# Minibinder mutations against a Streptomyces carboxylesterase

A lone cysteine sits beside a histidine in a loop of this binding site, on a carboxylesterase family protein from *Streptomyces*. The structures and binding outcomes described here were all computed, and none was measured.

Target sequence: MDLLIGTNADEAALYVVPTGRAARITEAEVTAAAARRHPDPAALVAAQRARWPDASPGELLAHLVTDAFTEGSRRLADAHAARSTAGTYAYLFRWRSTAFGGSLGACHCAELPFVFDRTGLPGLRGPQALLGDGELPSDLASHMHRAWTGFAATGDPGWAPYRAGEDRTVQVIDERWRPASL

Starting binder, 74 residues: DRVIVYQSAFPPFGDEDLSEEDLEILKEYLEKLIEIFKKLSSLALRNGDLEAVPSYDSKTGSLDIFIYAKPPSS

Co-folded model of the target and the binder:
């Protein structure tokens, strides 16, 4: 059975940005969240700061929680690629919504209107709406919809299969449709 | 023998991460979003290629979206 799986770059922002929580998160709260997820929370926080040296505590918490989404999806993709003769295909959705002054970013569910080619549905546009009020990419929705429906029809979304290990080929999806090796 | 499109999500936060007040604001925001996504799911079902199934747990604020793919009718 073929698998199409991926994550959004800022998954956790959906839960902390619209509430205003992200602006109120403290360093102590980041450490507490890390302690729930890792036996050495100081090391985990230091690793996150190294990746994002200018991030606020709220942005660090969002990255920490987003990594849990990413890790779960990575483990499933690795297991499927290792144990199945069927295709495994992975993506990283990186298009950033302008909502909440750009803080919402590539949050959880932000890819869905593009997958269904329905970015024009009422309620999606506005300064605090899922897709924000900035200019939308002209071709992104049509490319994503064709890839998902192509996968549904043939098992091939139009990019290279995922391989476990260090050569993890994923489809990077942002303002441009392009493959990447990450 | 069916093609599966899978989008995995964990519950992002428990009560210790969000206050009761924050959860109420989040619920209102997510409820609006879920109504939009129901329109996506309805259209997909009529067109027959993709199905989105939203699952919202109001106690945790967790929103999971499952995307299923069906092969074209032969």
């Amino acid at each position: 059975m073929d698998l199409l799986i991926g994550t959004n770059a800022d998954e956790a922002a959906l839960y902390v940005v619209p509430t205003g929580r992200a602006a109120r998160i403290t360093e102590a709260e980041v450490t507490a969240a890390a302690a729930r997820r890792h036996p050495d929370p100081a090391a985990l926080v230091a690793a996150q700061r190294a990746r994002w040296p200018d991030a606020s505590p709220g942005e660090l918490l969002a990255h920490l929680v987003t990594d849990a989404f990413t890790e779960g999806s990575r483990r499933l993709a690795d297991a499927h690629a290792a144990r199945s003769t069927a295709g495994t295909y992975a993506y990283l959705f990186r298009w950033r919504s302008t909502a909440f002054g750009g803080s919402l970013g590539a949050c959880h569910c932000a890819e869905l209107p593009f997958v269904f080619d329905r970015t024009g549905l009422p309620g999606l546009r506005g300064p605090q709406a899922l897709l924000g009020d900035g200019e939308l990419p002209s071709d992104l929705a049509s490319h994503m919809h064709r890839a998902w429906t192509g996968f549904a029809a043939t098992g091939d979304p139009g990019w290279a299969p995922y391989r476990a290990g260090e050569d993890r080929t994923v489809q990077v999806i942002d303002e441009r449709w392009r493959p990447a090796s990450l | 023998d069916r093609v599966i499109v899978y989008q995995s999500a964990f519950p992002p936060f428990g009560d210790e991460d969000l206050s009761e007040e924050d959860l109420e604001i989040l619920k209102e925001y997510l409820e609006k979003l879920i109504e939009i996504f129901k329109k996506l799911s309805s259209l997909a079902l009529r067109n027959g290629d993709l199905e989105a199934v939203p699952s919202y747990d109001s106690k945790t604020g967790s929103l999971d979206i499952f995307i299923y793919a069906k092969p074209p009718s032969s």

The binder placed three strands, a helix and connecting loops against the target. Each mutant was made from, and compared with, the best design so far, called the parent.

## 1. Asp17Ala

Asp17Ala left the modelled likelihood of binding about the same. In this binder loop, aspartate had formed a salt bridge with target Arg36. Alanine lost it but kept the backbone hydrogen bond to target Arg21, suggesting that the charge was dispensable. The starting design remained the parent.

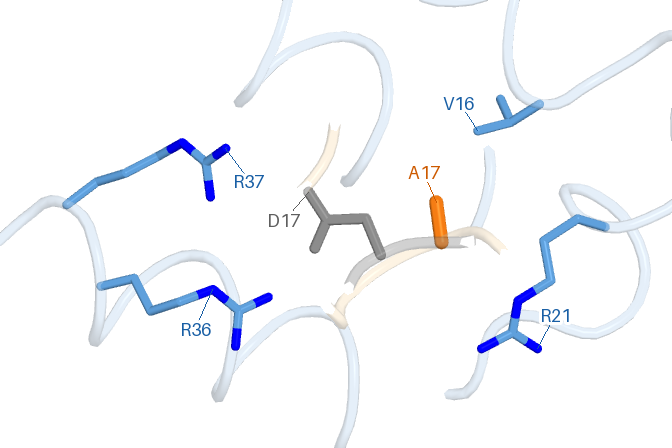
Asp17Ala with target Val16, Arg21, Arg36 and Arg37, showing the old side chain in gray, the new in orange and target residues in blue. In every panel, a dashed line is a polar contact in that particular model; the text counts only contacts that most of the models share.

## 2. Ala44Lys

The Ala44Lys mutant was about as likely to bind as the parent, by the model, and was not kept. The helix alanine had rested on target Phe116, whereas lysine found no steady partner. New contacts, from binder Phe37 to target Pro113 and binder Leu45 to target His145, may have compensated.

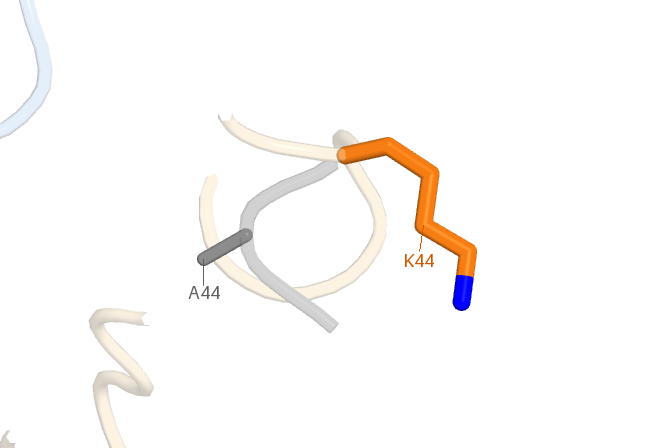
Ala44Lys, with the old binder laid onto the new pose and no target residue near enough to draw.

## 3. Glu51Gln

Glu51Gln made no appreciable difference to predicted binding and was set aside. Both side chains, on the binder's second strand, only grazed target Phe116, so the negative charge apparently mattered little.

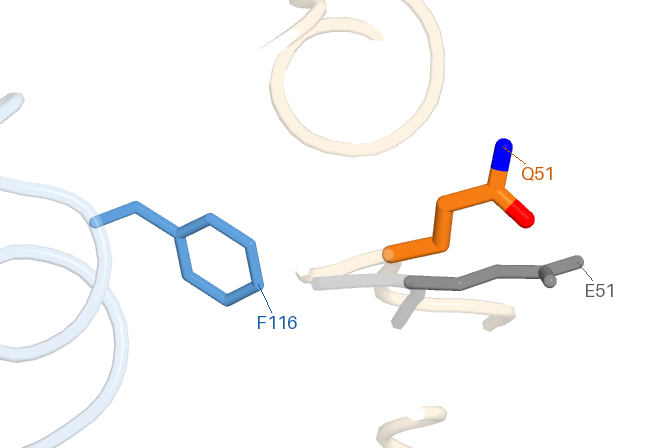
Glu51Gln beside target Phe116.

## 4. Leu40Ile

With Leu40Ile, the binder was more likely to bind, by the model, and this mutant became the parent. The helix leucine had lain against target Leu112, Phe116, Arg118 and Leu121. Isoleucine exchanged Leu112 for Pro113 and kept the rest, while binder Phe10 gained contact with target Ala12. Branching nearer the backbone may have suited this largely hydrophobic patch.

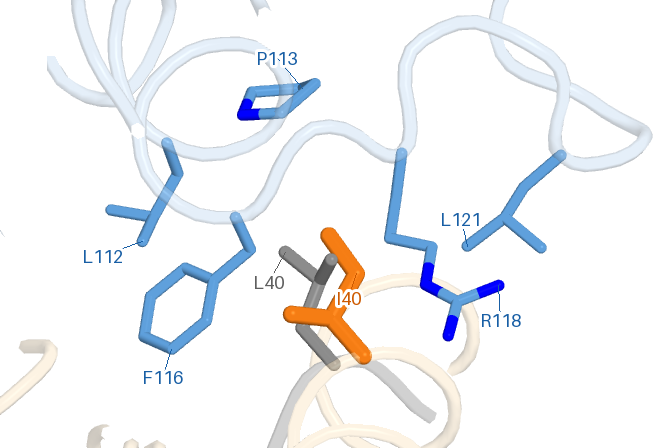
Leu40Ile among target Leu112, Pro113, Phe116, Arg118 and Leu121.

## 5. Ser8Val + Tyr29Asp

Ser8Val + Tyr29Asp made binding far less likely in the model, and the pair was discarded. The loop serine had only brushed target Phe69 and His108. The helix tyrosine had packed against target Leu14, Pro18 and Phe100 and hydrogen-bonded to the Gln128 backbone. The mutant could not be placed with confidence. Replacing that ring with a short, charged group was a plausible cause, though neither mutation was tested alone.

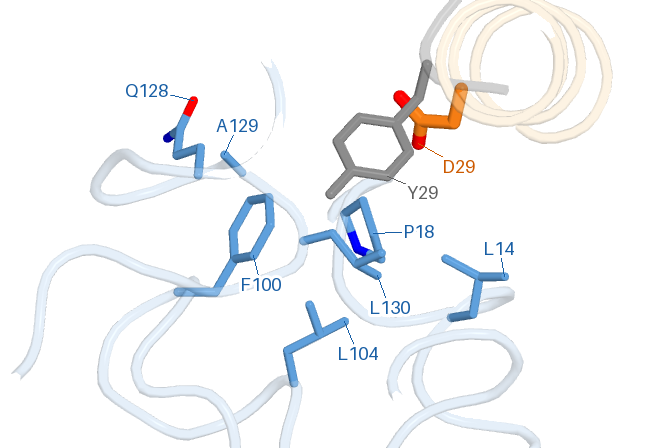
Tyr29Asp with target Leu14, Pro18, Phe100 and Gln128.

## 6. Leu30Glu + Leu33Tyr

The model rated Leu30Glu + Leu33Tyr far less likely to bind, so the parent stood. Both helix leucines had contacted target Leu14, which Glu30 now scarcely reached. Tyr33 left Leu14, kept target Leu130, and added contact with Leu124 and a hydrogen bond to the Leu130 backbone. Binder Phe10 and Lys39 also lost contacts. Poorer hydrophobic cover of Leu14 may have outweighed the new bond, but the two effects were not separated.

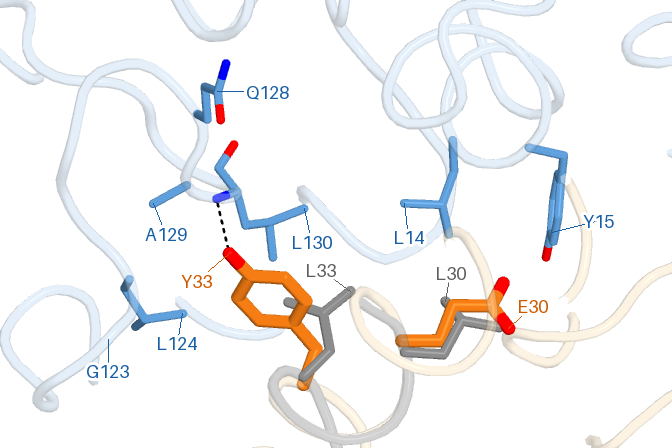
Leu30Glu + Leu33Tyr near target Leu14, Tyr15, Leu124 and Leu130.

## 7. Tyr6Val

Tyr6Val was about neutral for predicted binding and was not adopted here. In the parent, this first-strand tyrosine lay against target His108, Cys109 and Glu111, hydrogen-bonding to Glu111 and the Cys109 backbone. Valine kept only a glancing contact with Glu111. The tyrosine's many interactions evidently brought little net benefit.

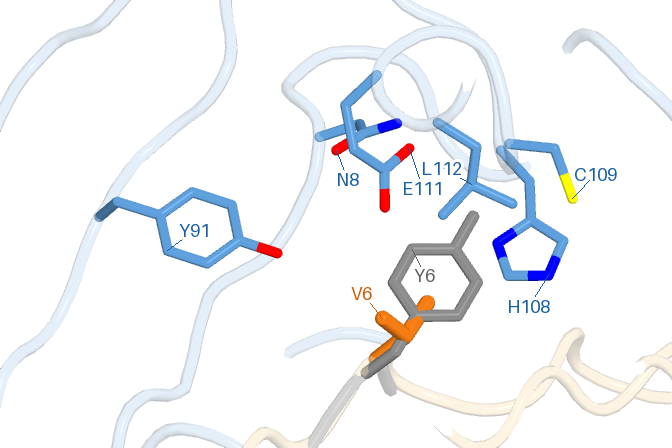
Tyr6Val with target His108, Cys109 and Glu111.

## 8. Leu26Phe

Leu26Phe was less likely to bind, by the model, and was dropped. The helix leucine had rested on target Tyr15, and phenylalanine reached Leu14 as well. However, binder Leu30 lost target Leu14, and binder Phe10 lost target Ala12 and Phe69. The larger ring may have displaced its neighbours.

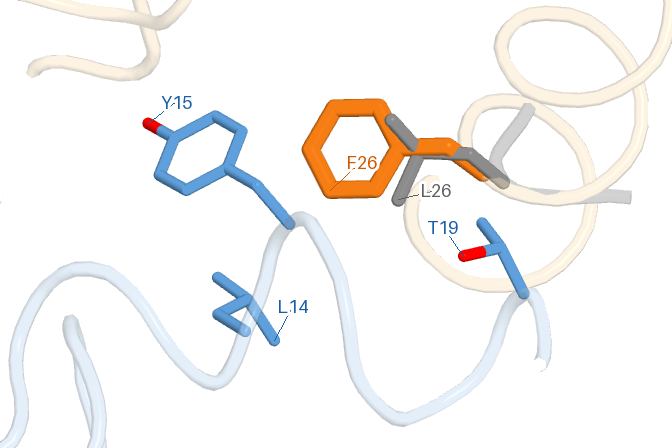
Leu26Phe beside target Leu14, Tyr15 and Thr19.

## 9. Asp1Gly + Tyr29Ala

For Asp1Gly + Tyr29Ala, the modelled chance of binding fell sharply, and the parent was retained. Gly1 lacked the binder's terminal backbone hydrogen bond to target Asp2. Ala29 made none of the tyrosine's contacts with target Leu14, Pro18, Phe100 or Gln128. Binder Pro11 and Pro12 gained contacts, while Phe10 and Lys39 lost some. Both mutants lacking Tyr29 fared much worse, which implicated the ring, although each carried a second mutation.

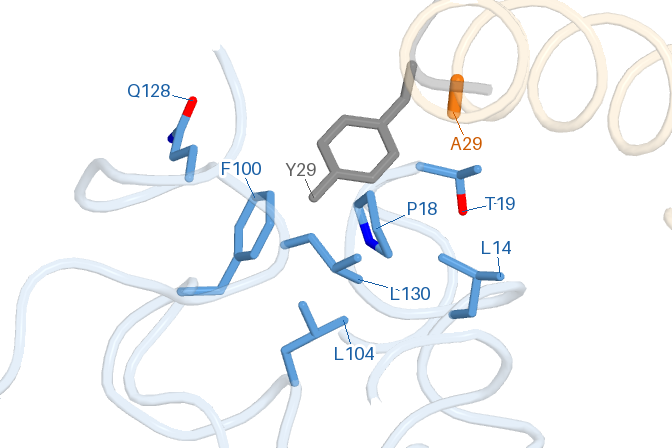
Tyr29Ala with target Leu14, Pro18, Phe100 and Gln128.

## 10. Pro11Ala

Pro11Ala proved roughly as likely to bind as the parent in the model and was not carried forward. This loop position lost its contact with target Phe69, while binder Pro12 gained a backbone hydrogen bond to target Arg37, possibly an even exchange.

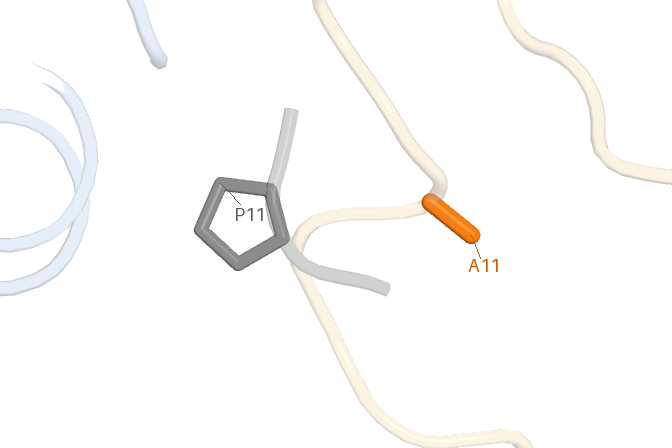
Pro11Ala, with the old binder superposed on the new pose and no target residue close enough to show.

## 11. Ile36Val

Predicted binding held steady with Ile36Val, leaving the parent in place. Both side chains reached from the binder helix to target Gly123 and Leu124, so isoleucine's extra carbon seemed unnecessary.

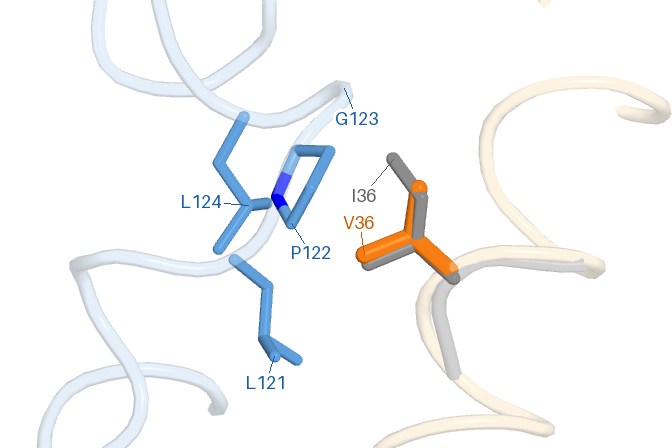
Ile36Val against target Leu121, Pro122, Gly123 and Leu124.

## 12. Tyr6His

Tyr6His was neither more nor less likely to bind, by the model, and was not kept. Histidine preserved the packing on target His108 and the hydrogen bond to Glu111 but lost Cys109. Elsewhere, binder Phe37 gained target Pro113, and binder Leu50 lost target Trp148. As with valine, the position appeared tolerant.

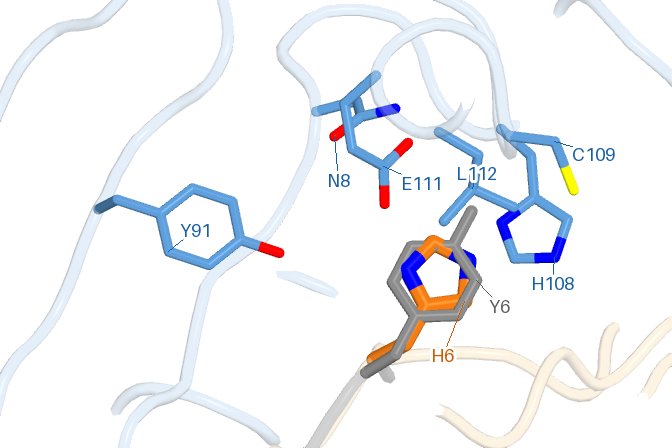
Tyr6His with target His108, Cys109 and Glu111.

## 13. Glu51Gly

Glu51Gly raised the modelled likelihood of binding and gave a new parent. Like glutamate, glycine hardly met target Phe116, so local contacts did not explain the gain. Binder Gln7 acquired a hydrogen bond to the target Phe69 backbone, while binder Phe13 and Ile65 lost target Tyr15 and Cys109, respectively. Since glutamine had been neutral, backbone freedom or smaller size was a likelier reason than charge removal.

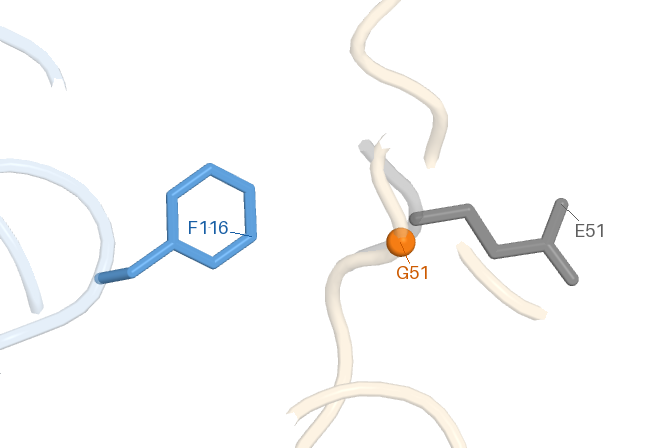
Glu51Gly next to target Phe116.

## 14. Ile36Val + Leu50Ile

The pair Ile36Val + Leu50Ile left predicted binding essentially unchanged and was passed over. Val36 added target Leu121 to its contacts. On the second strand, Ile50 kept target Phe116, Trp148 and Thr149 and added His145. Meanwhile, binder Asp1 and Arg2 lost contacts with the target. These conservative hydrophobic swaps appeared to be accommodated without net gain.

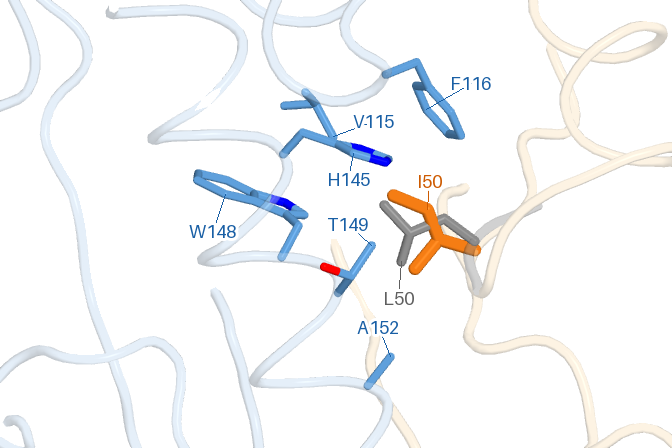
Leu50Ile among target Phe116, His145, Trp148 and Thr149.

## 15. Ile40Gln

By the model, Ile40Gln was far less likely to bind, and isoleucine was retained. Glutamine still reached target Phe116, Arg118 and Leu121, but presumably paid a price for placing a polar amide where leucine and isoleucine had offered hydrocarbon. Binder Asp1 and Arg2 also lost hydrogen bonds to the target. Having the same neighbours did not ensure suitable chemistry.

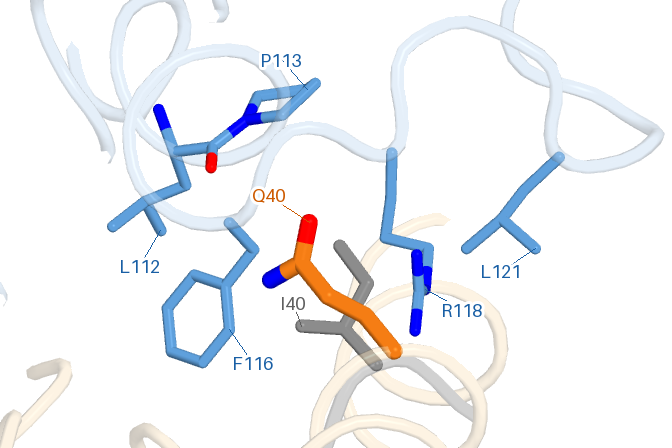
Ile40Gln among target Leu112, Pro113, Phe116, Arg118 and Leu121.

## 16. Tyr6Val + Asp15Asn

Tyr6Val + Asp15Asn was more likely to bind, by the model, and replaced the parent. Val6 gave up the tyrosine's packing on target His108, Cys109, Glu111 and Leu112, while loop position 15 had no steady target contact before or after. Binder Gln7 newly packed against target Thr7, Glu11 and Thr70, perhaps using the freed space. Tyr6Val had been neutral in an earlier parent and Asp15Asn was never tested alone, so neither could be given the credit.

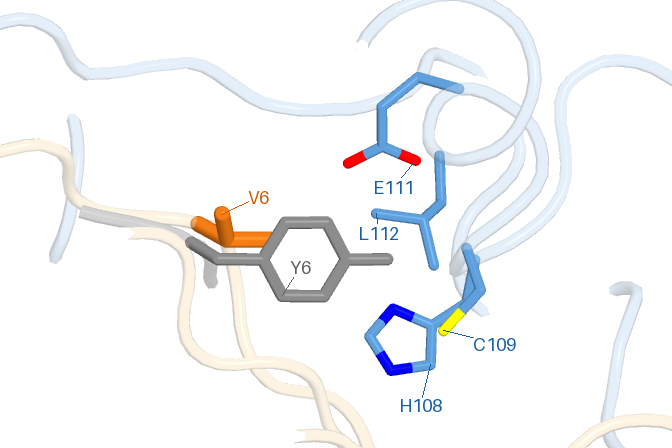
Tyr6Val with target His108, Cys109, Glu111 and Leu112.

## 17. Val5Ile + Phe10Met

Binding became less likely in the model with Val5Ile + Phe10Met, and neither mutation was kept. The first-strand valine had packed against target Leu3 and Ile5 and formed a backbone hydrogen bond with Leu4, which isoleucine merely brushed. In the loop, Met10 preserved the contact with target Phe69. Binder Asp1 and Arg2 lost hydrogen bonds too, suggesting loosened strand pairing, though either mutation could have contributed.

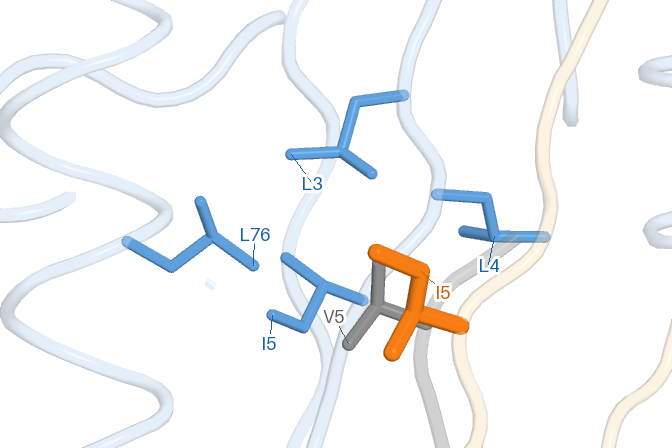
Val5Ile with target Leu3, Leu4, Ile5 and Leu76.

## 18. Pro12Gly

Pro12Gly lowered the predicted likelihood of binding and was rejected. The loop proline had nestled against target Tyr15, Val16 and Val65, whereas glycine made no lasting contact. Binder Phe10 and Phe13 moved onto target Tyr15, but binder Gln7 lost target Thr7 and Glu11. Proline probably supplied both hydrophobic surface and loop rigidity.

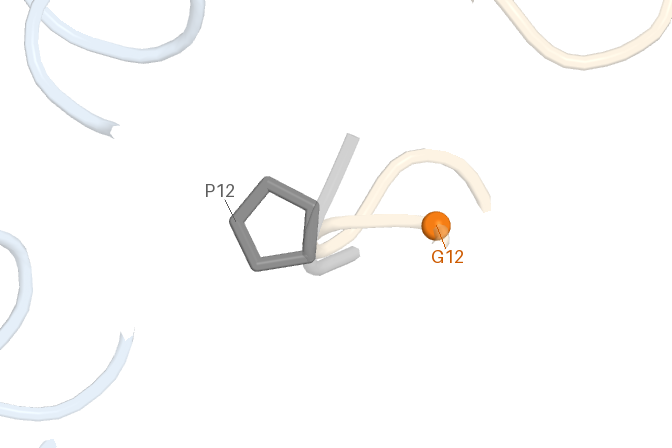
Pro12Gly, with the old binder overlaid on the new pose and no target residue within drawing range.

## The final design and what the target favors

The best design was mutant 16, carrying Tyr6Val + Asp15Asn + Leu40Ile + Glu51Gly. By the model, it was far more likely to bind than the starting design, and its interface was predicted with confidence.

Final sequence: DRVIVVQSAFPPFGNEDLSEEDLEILKEYLEKLIEIFKKISSLALRNGDLGAVPSYDSKTGSLDIFIYAKPPSS

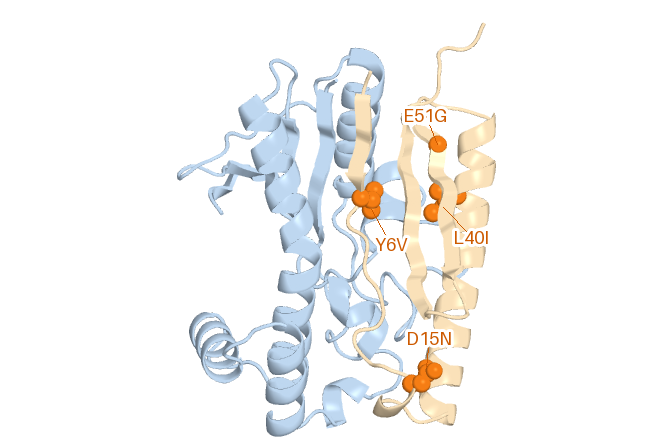
The final complex, with the target in pale blue, the binder in pale orange and side chains differing from the start as orange spheres.

The predictions favored a hydrophobic face on the binder helix. Position 40 needed a nonpolar side chain against target Phe116 and Leu121, with isoleucine preferred to leucine and glutamine strongly disfavored. Leucine did better than phenylalanine at binder position 26, beside target Tyr15. Paired mutations also argued for keeping binder Tyr29, Leu30 and Leu33 over the patch formed by target Leu14, Pro18, Phe100 and Leu130.

Outside the helix, the model favored binder Pro12 against target Tyr15, Val16 and Val65, glycine at binder position 51 and, less certainly, intact pairing of the first strand with target Asp2 to Leu4. Binder positions 6, 11, 17, 36, 44 and 50 tolerated the replacements tried. The changes to avoid, according to the predictions, were polar groups on the hydrophobic patches, extra bulk at position 26 and removal of the rings at positions 12 and 29.